Student: A tryptophan flanked by two prolines stands out in a loop of this target, a helix-turn-helix protein from Pseudonocardia. How does the 63-residue minibinder meet that site?

Target: MARERQKDLYGTSLRSLVHGLAEDYGISQARLARVLGISPAMLCQLVSGERIKIGDPVASARLMILDQRRALVRCLDDRRIEEILDEVARIHDPWPRGGRTGSMAIGDLREIAGAEQLEEAAVKLDDDFPRLADFLRRVARDRSA

Starting binder: MTALELLEIYLIAASFFGGITKSEKLKLREFFKENFGDQELTMEEFRKIWTEAYDKVYDEENQ

In silico complex, binder last:
């Protein structure tokens, strides 16, 4: 069932998560889709369960940040909430800030990329995504351990 | 950055969020290798191409 697969991926169904975010931020589902950087139709498919998962990691990163800030925005007026939404909509980094899930990612990266690939990618990322570059280097160097 | 370099960054990020399968990664690597290879892309160009390619691969995998 689509809802059960989403619970495995996101901790809850995307229907529940999207409806809760729209309520807490005081915005429409269509506006939320634009903040995430996906089409309203795609978000509708995710909510209905016709689509199980988000394919764009930038959208996933934006979703995670919005979810993490729900308690804060319940305490803010509409102007401050709009400022947060605008900040989130400008995120182009596919890597979430704060590093809360970083330790879980190390095992996954070791399964999908060799050490040389990670080091080469890190060199290319240094200018634009320095924190991601440093993270990839750590993953590459910890493989033998 | 080349298309293949941007692809590997996206595959790592997508794996971090737990949603991409080995089969999906294989198909995406083949798609980008065949159609773009070492062609340089901006992140914005890459995201558009990725979105279209991923949606097609997802639909094939899930009918």
């Amino acid at each position: 069932m689509a809802r059960e697969r989403q619970k495995d991926l996101y901790g809850t169904s995307l229907r529940s998560l999207v409806h809760g975010l729209a309520e807490d931020y005081g915005i429409s589902q269509a506006r939320l889709a634009r903040v995430l950087g996906i089409s309203p139709a795609m978000l509708c498919q995710l909510v209905s369960g016709e689509r199980i998962k988000i394919g764009d990691p930038v959208a996933s990163a934006r979703l995670m940040i919005l979810d993490q800030r729900r308690a804060l925005v319940r305490c803010l007026d509409d102007r401050r909430i709009e400022e947060i939404l605008d900040e989130v909509a400008r995120i182009h980094d596919p890597w979430p800030r704060g590093g809360r899930t970083g330790s879980m990612a190390i095992g996954d990266l070791r399964e999908i990329a060799g050490a040389e690939q990670l080091e080469e990618a890190a060199v290319k990322l240094d200018d634009d995504f320095p924190r991601l570059a440093d993270f990839l280097r750590r993953v590459a160097r910890d493989r033998s351990a | 950055m080349t298309a293949l370099e941007l692809l590997e960054i996206y595959l790592i990020a997508a794996s971090f969020f737990g949603g991409i399968t080995k089969s999906e990664k294989l198909k995406l690597r083949e798609f980008f290798k065949e159609n773009f290879g070492d062609q340089e892309l901006t992140m914005e160009e890459f995201r558009k191409i990725w979105t279209e390619a991923y949606d097609k691969v997802y639909d094939e995998e899930n009918q």

Tutor: That is target Trp95. The binder's first helix lies against it and target Pro57, while its third helix reaches target Asp56 and Arg51. Every structure here is modeled, so each verdict on binding is a prediction, not a measurement.

Student: What happens with the binder substitutions Tyr10→Trp and Tyr58→Phe?

Tutor: They are expected to hurt, and the candidate has no reliable pose. Tyr10 in helix 1 hydrogen-bonds to target Asp56, and Tyr58 in helix 3 to the backbone of target Ile52. Both replacements lack the hydroxyl, so either could be responsible.

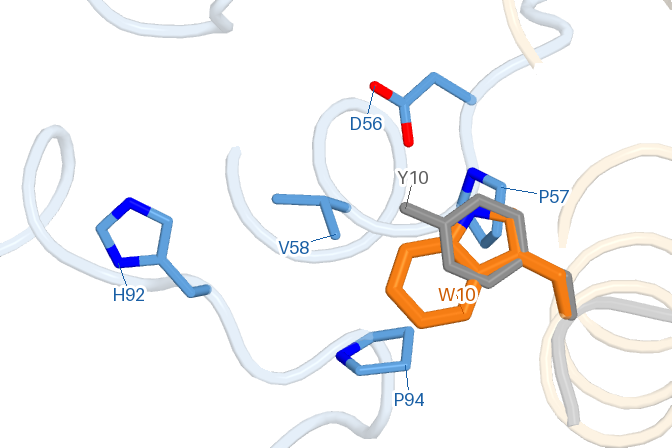
Tyr10→Trp is overlaid on the earlier pose, old side chain gray and new orange, with target residues including Asp56 and Pro57 in blue. These views use one predicted model apiece and draw its polar contacts as dashes; some don't hold up in repeat predictions, and the text doesn't count them.

Student: And Leu11→Lys with Asp55→Gly?

Tutor: This candidate scores below the start, with its placement uncertain. Leu11 has no steady target contact, but Asp55 forms a salt bridge with target Arg51. Glycine removes that charge and may also loosen helix 3.

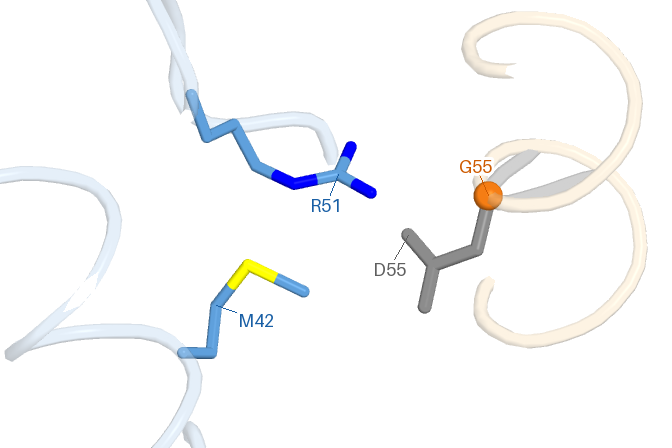
Asp55→Gly is overlaid on the earlier pose near target Met42 and Arg51.

Student: How about Phe16→Arg and Lys25→Thr?

Tutor: Predicted binding is about unchanged, so the start stays. Phe16 rests against target Met64, Trp95, Pro96 and Ala105, whereas arginine keeps only Trp95, perhaps because its flat, charged end suits an aromatic ring. Position 25 in helix 2 has no steady partner either way.

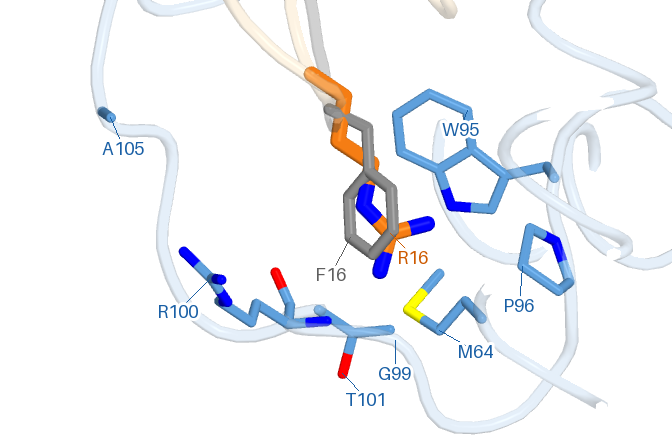
Phe16→Arg is shown with target Met64, Trp95, Pro96 and Ala105.

Student: What do Met43→Glu and Thr51→Asn do in helix 3?

Tutor: They are predicted to improve binding, and this becomes the running best. Thr51 only grazes target Asp56, but asparagine's longer amide side chain lies against it and donates a hydrogen bond. Glu43 now brushes target His92, and binder Trp50 gains contact with target Pro57. The new bond is a plausible cause, though neither substitution is isolated.

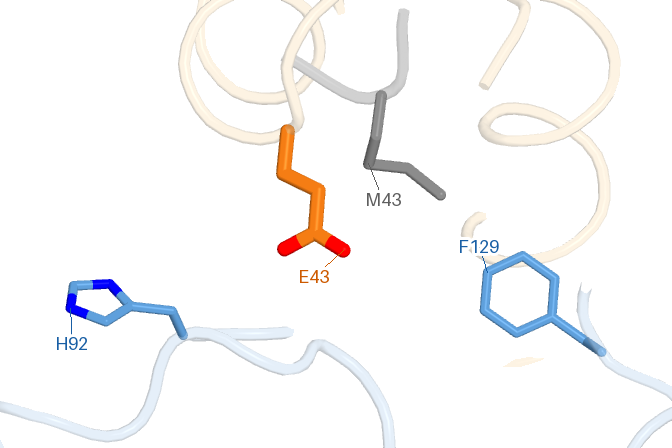
Met43→Glu appears with target His92 and Phe129.

Student: What about Ile9→Trp with Trp50→Asn?

Tutor: A large predicted loss, with no dependable pose. Ile9 sits against target Leu125 and Phe129, where tryptophan may be too bulky. Trp50 covers target Pro57 and hydrogen-bonds to the backbone of target Gly55, and asparagine is probably too small to do both.

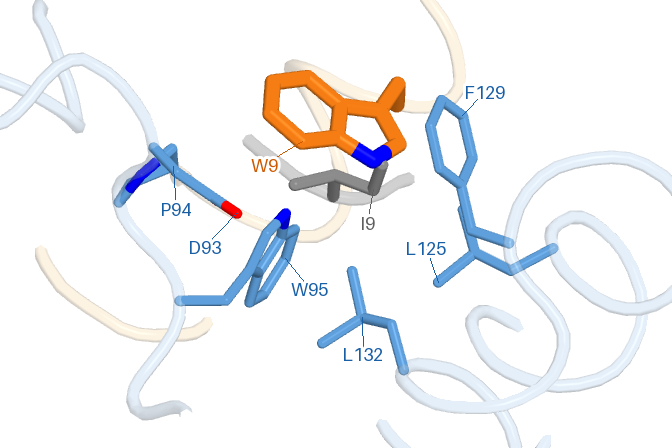
Ile9→Trp is drawn with target Trp95, Leu125 and Phe129.

Student: And Ala14→Met with Asp55→Glu?

Tutor: The pair is predicted to bind worse. Ala14 just grazes target Pro57, while methionine lies against both it and target Gly55. Glu55 keeps the salt bridge to target Arg51, but binder Asp59 loses its own. The longer acid may disturb that shared arrangement, or methionine may shift the fit.

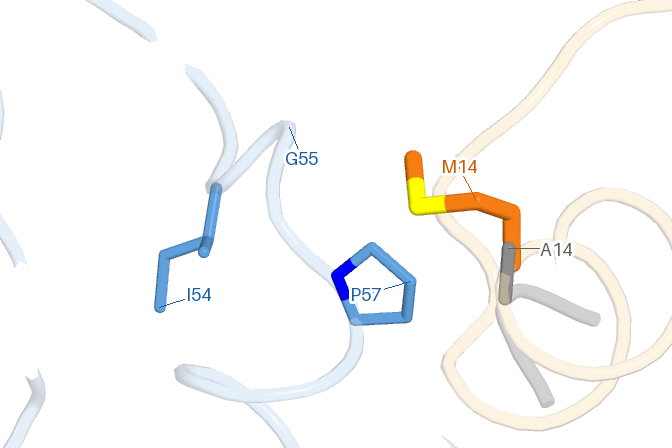
Ala14→Met is shown beside target Ile54, Gly55 and Pro57.

Student: How do Ile20→Met and Arg47→Val fare?

Tutor: They score far below the running best, and the binder cannot be placed confidently. Loop residue Ile20 hardly meets target Lys53. Arg47 in helix 3, however, forms a salt bridge with the target's Asp56, touches its Val58 and hydrogen-bonds to its Gly37 backbone. Valine lacks both the reach and the charge, making it the likelier culprit.

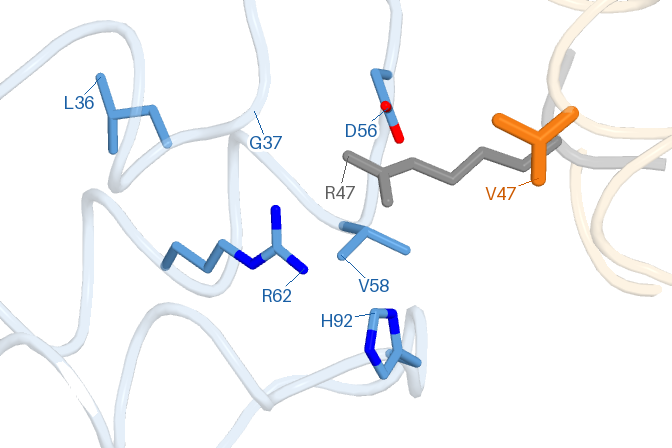
Arg47→Val appears among target Gly37, Asp56, Val58 and Arg62.

Student: What comes of Ile12→Glu and Lys33→Glu?

Tutor: A predicted gain, and both are carried forward. Position 12 in helix 1 trades contact with target Leu136 for target Trp95, while position 33 in helix 2 has no steady contact before or after. Added negative charge may suit this arginine-rich target, though neither glutamate shows a salt bridge.

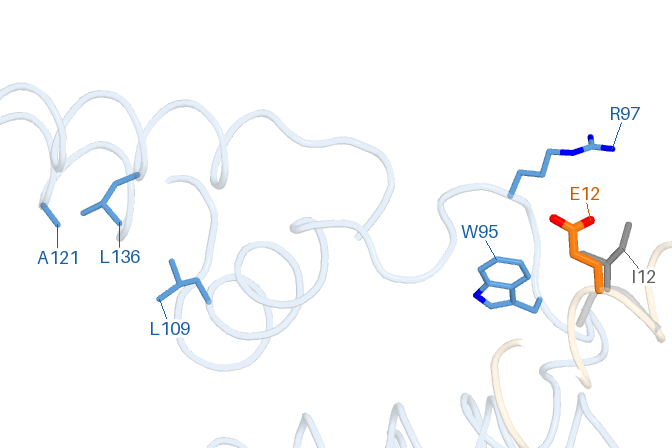
Ile12→Glu is shown with target Trp95, Arg97 and Leu136.

Student: Then Glu12→Lys with Tyr58→Leu?

Tutor: That is expected to hurt badly, leaving no trustworthy pose. Lysine reverses the charge next to target Trp95. Leucine removes a ring that lies against target Arg51 and Lys53, along with the hydroxyl available to the target's Ile52 backbone. Either could matter.

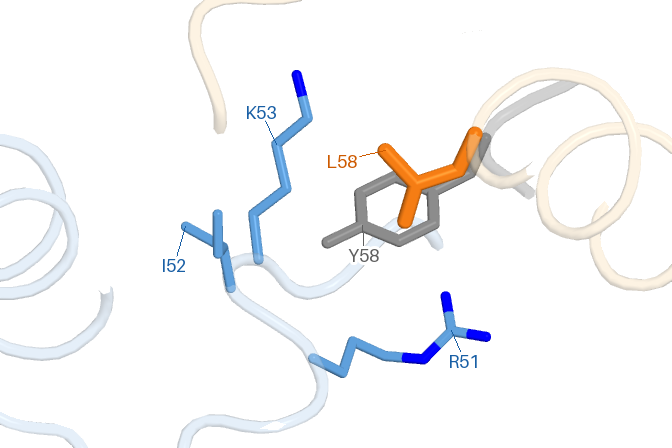
Tyr58→Leu is drawn beside target Arg51, Ile52 and Lys53.

Student: And Glu12→Ala alone?

Tutor: It scores below the running best. Alanine still rests on target Trp95, so simply touching the ring seems insufficient. This isolates a contribution from Glu12, perhaps through its charge or length.

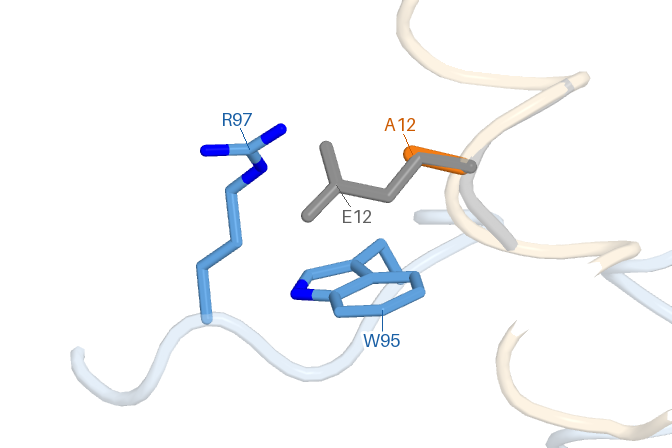
Glu12→Ala appears near target Trp95 and Arg97.

Student: What about Glu24→Lys and Arg47→Gln?

Tutor: They are predicted to impair binding severely, and the pose is unresolved. Glu24 in helix 2 pairs with target Lys53, and Arg47 with target Asp56. Lysine would put like charges together, and neutral glutamine cannot form a salt bridge, so both pairings are presumably lost.

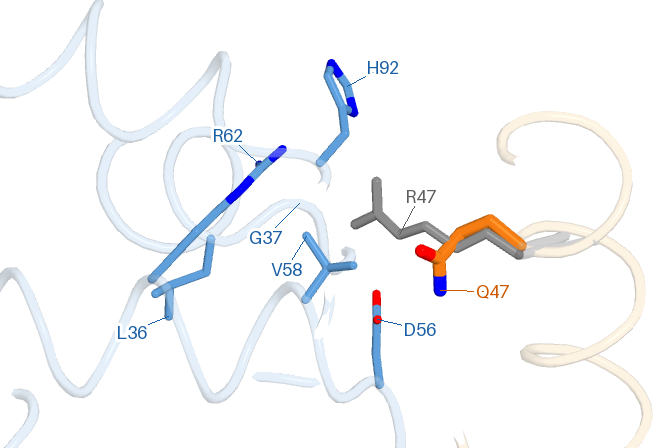
Arg47→Gln is overlaid on the earlier pose near target Asp56, Val58 and Arg62.

Student: Suppose Glu43→Met and Asn51→Thr restore the original residues?

Tutor: The candidate is predicted to bind worse. Contact between position 43 and target His92 becomes marginal, and threonine loses the hydrogen bond to target Asp56. This supports keeping the pair, still without separating their contributions.

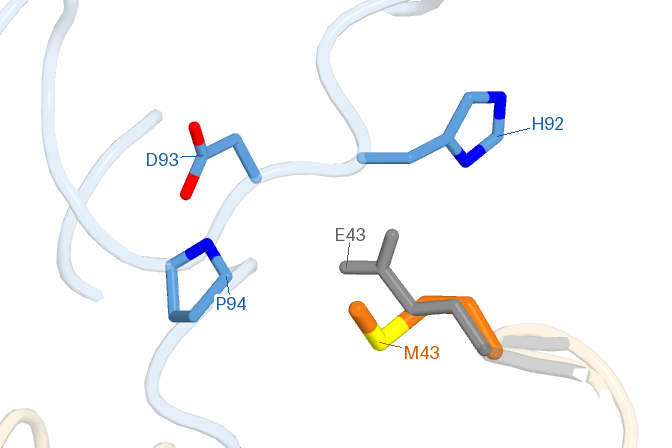
Glu43→Met is shown with target His92, Asp93 and Pro94.

Student: What does Leu41→Met do?

Tutor: It scores level with the running best and is not kept. Neither side chain at this loop position steadily meets the target, which fits the lack of change.

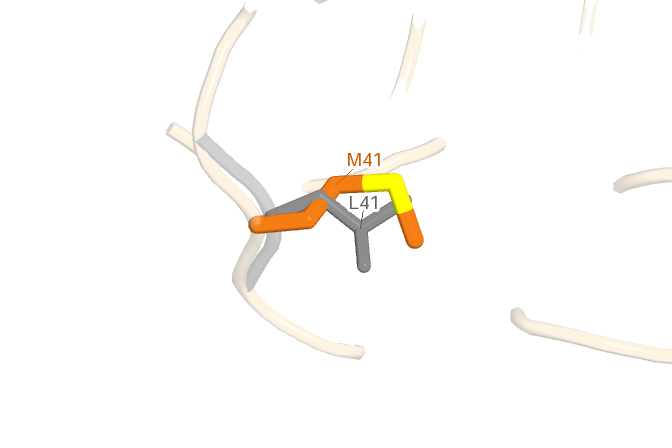
Leu41→Met is shown with the old binder overlaid on the new pose and no target residue close enough to draw.

Student: And Tyr10→Thr with Phe16→Leu?

Tutor: The predicted loss is large, and no clear pose emerges. In the running best, Tyr10 covers target Pro57 and Pro94, and Phe16 meets target Trp95. Flat rings fit well against proline and tryptophan, and smaller side chains may leave gaps. Still, the earlier Arg16 candidate suggests position 16 need not be aromatic.

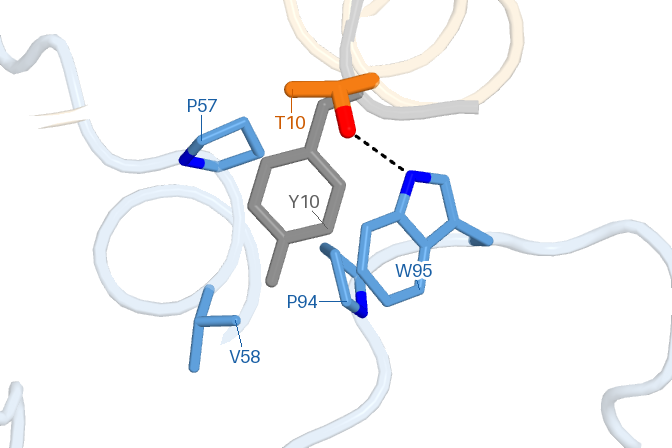
Tyr10→Thr appears with target Pro57, Val58, Pro94 and Trp95.

Student: What if Phe16→Leu comes with Asn51→His?

Tutor: That also scores far below the running best, without a reliable placement. Histidine's bulkier ring may spoil the hydrogen bond to target Asp56. Leucine, common to both candidates, may fit target Trp95 poorly, but it is not tested alone.

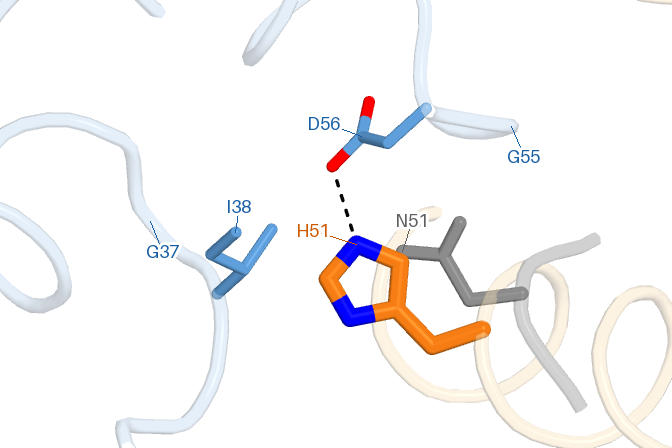
Asn51→His is drawn near target Gly37, Ile38, Gly55 and Asp56.

Student: How does Thr21→Asp do?

Tutor: It is expected to help and joins the running best. This loop position only skims target Lys53 before and after, and the backbone of binder Gly19 loses its hydrogen bond to that lysine. The contacts do not explain the gain, though longer-range charge attraction might.

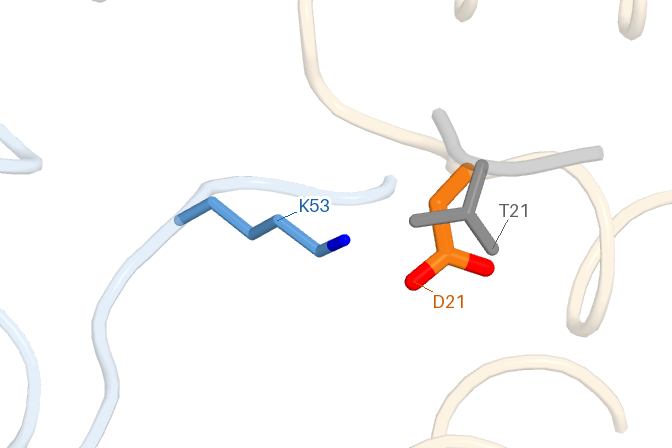
Thr21→Asp is shown beside target Lys53.

Student: What about Phe17→Asn with Glu43→His?

Tutor: A predicted loss. Phe17 in helix 1 spans target Pro57, Ser60, Ala61 and Met64, and asparagine keeps only Ser60 and Met64. His43 settles against target His92 and hydrogen-bonds to its backbone, and binder Gly19 regains its bond, but these apparently fail to offset the lost nonpolar cover.

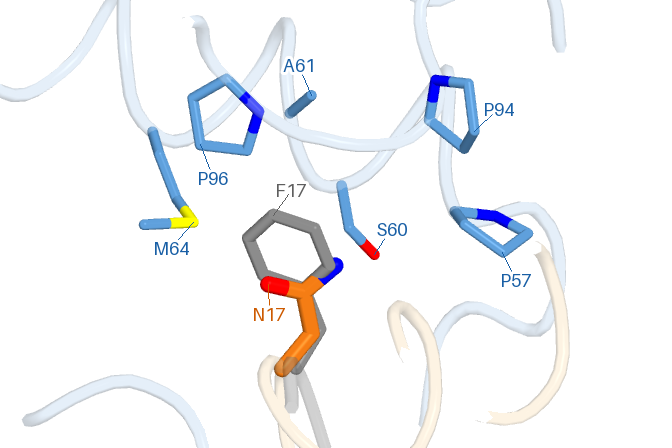
Phe17→Asn appears with target Pro57, Ser60, Ala61 and Met64.

Student: And Glu12→Asp with Phe16→Tyr?

Tutor: Predicted binding holds about steady, and neither is adopted. Position 12, by now only brushing target Trp95, does the same as aspartate, and tyrosine rests on that ring as phenylalanine does. Preserving the charge and the aromatic face is probably enough.

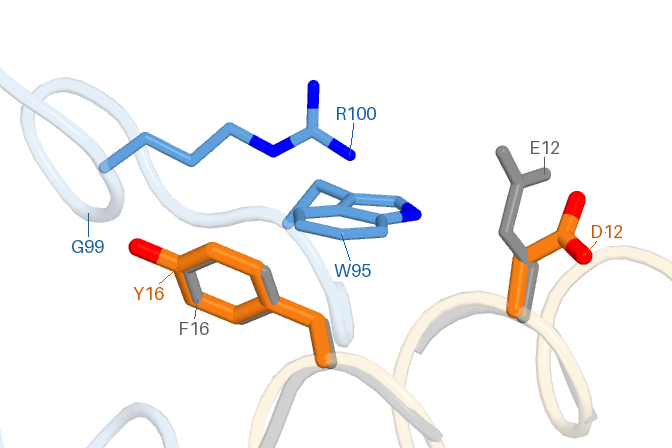
Phe16→Tyr and Glu12→Asp are drawn with target Trp95, Gly99 and Arg100.

Student: How about Phe17→His and Glu43→Ser?

Tutor: They score about even with the running best, which stays. Histidine keeps target Pro57, Ser60 and Ala61, trades target Met64 for Pro96, and hydrogen-bonds to the target's Pro94 backbone. Binder Phe16 picks up target Met64 and Pro96, while position 43 loses its faint contacts. A ring at 17 may preserve cover that asparagine cannot.

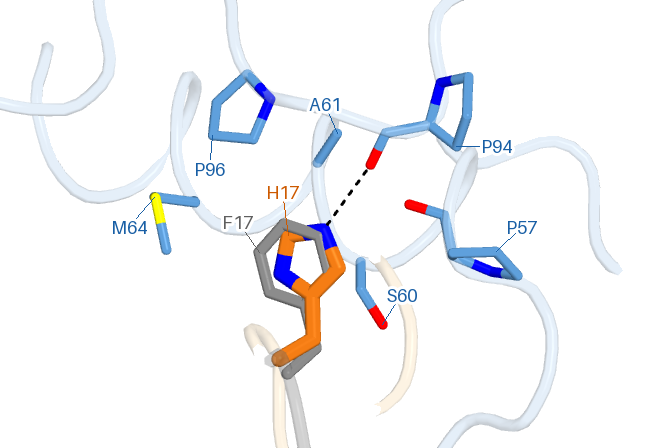
Phe17→His is shown among target Pro57, Ser60, Ala61, Met64, Pro94 and Pro96.

Student: Which design is best overall?

Tutor: The one carrying Ile12→Glu, Thr21→Asp, Lys33→Glu, Met43→Glu and Thr51→Asn. It is predicted to bind far better than the start, with a confidently modeled interface.

Its sequence: MTALELLEIYLEAASFFGGIDKSEKLKLREFFEENFGDQELTEEEFRKIWNEAYDKVYDEENQ

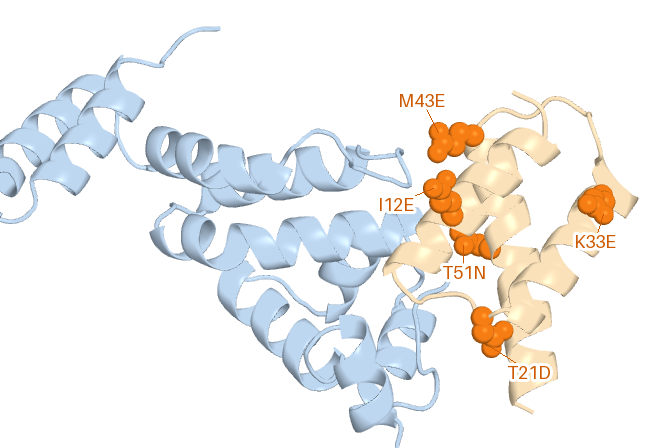
The whole final complex shows the target in pale blue, the binder in pale orange and the side chains that differ from the start as orange spheres.

Student: So what does this target want from a binder?

Tutor: The predictions favor rings at binder positions 10, 16 and 17, around a small Ala13, covering the target patch of Pro57, Met64, Pro94 and Trp95. Tyrosine or arginine at 16 and histidine at 17 appear tolerated. In helix 3, binder Trp50, Tyr54 and Tyr58 line the target stretch from Arg51 to Pro57, with Trp50 and Tyr58 also bonding to its backbone.

Around those rings, they favor matched polar partners: binder Arg47 and Asn51 for target Asp56, binder Glu24 for target Lys53, and binder Asp55 and Asp59 for target Arg51. Acidic side chains at binder positions 12 and 21 are also favored, despite light contact.

They disfavor candidates that break those charge pairs or replace the rings with smaller, nonaromatic side chains, though most of that evidence comes from paired substitutions. An added contact is not expected to guarantee a gain when an existing one is lost along with it.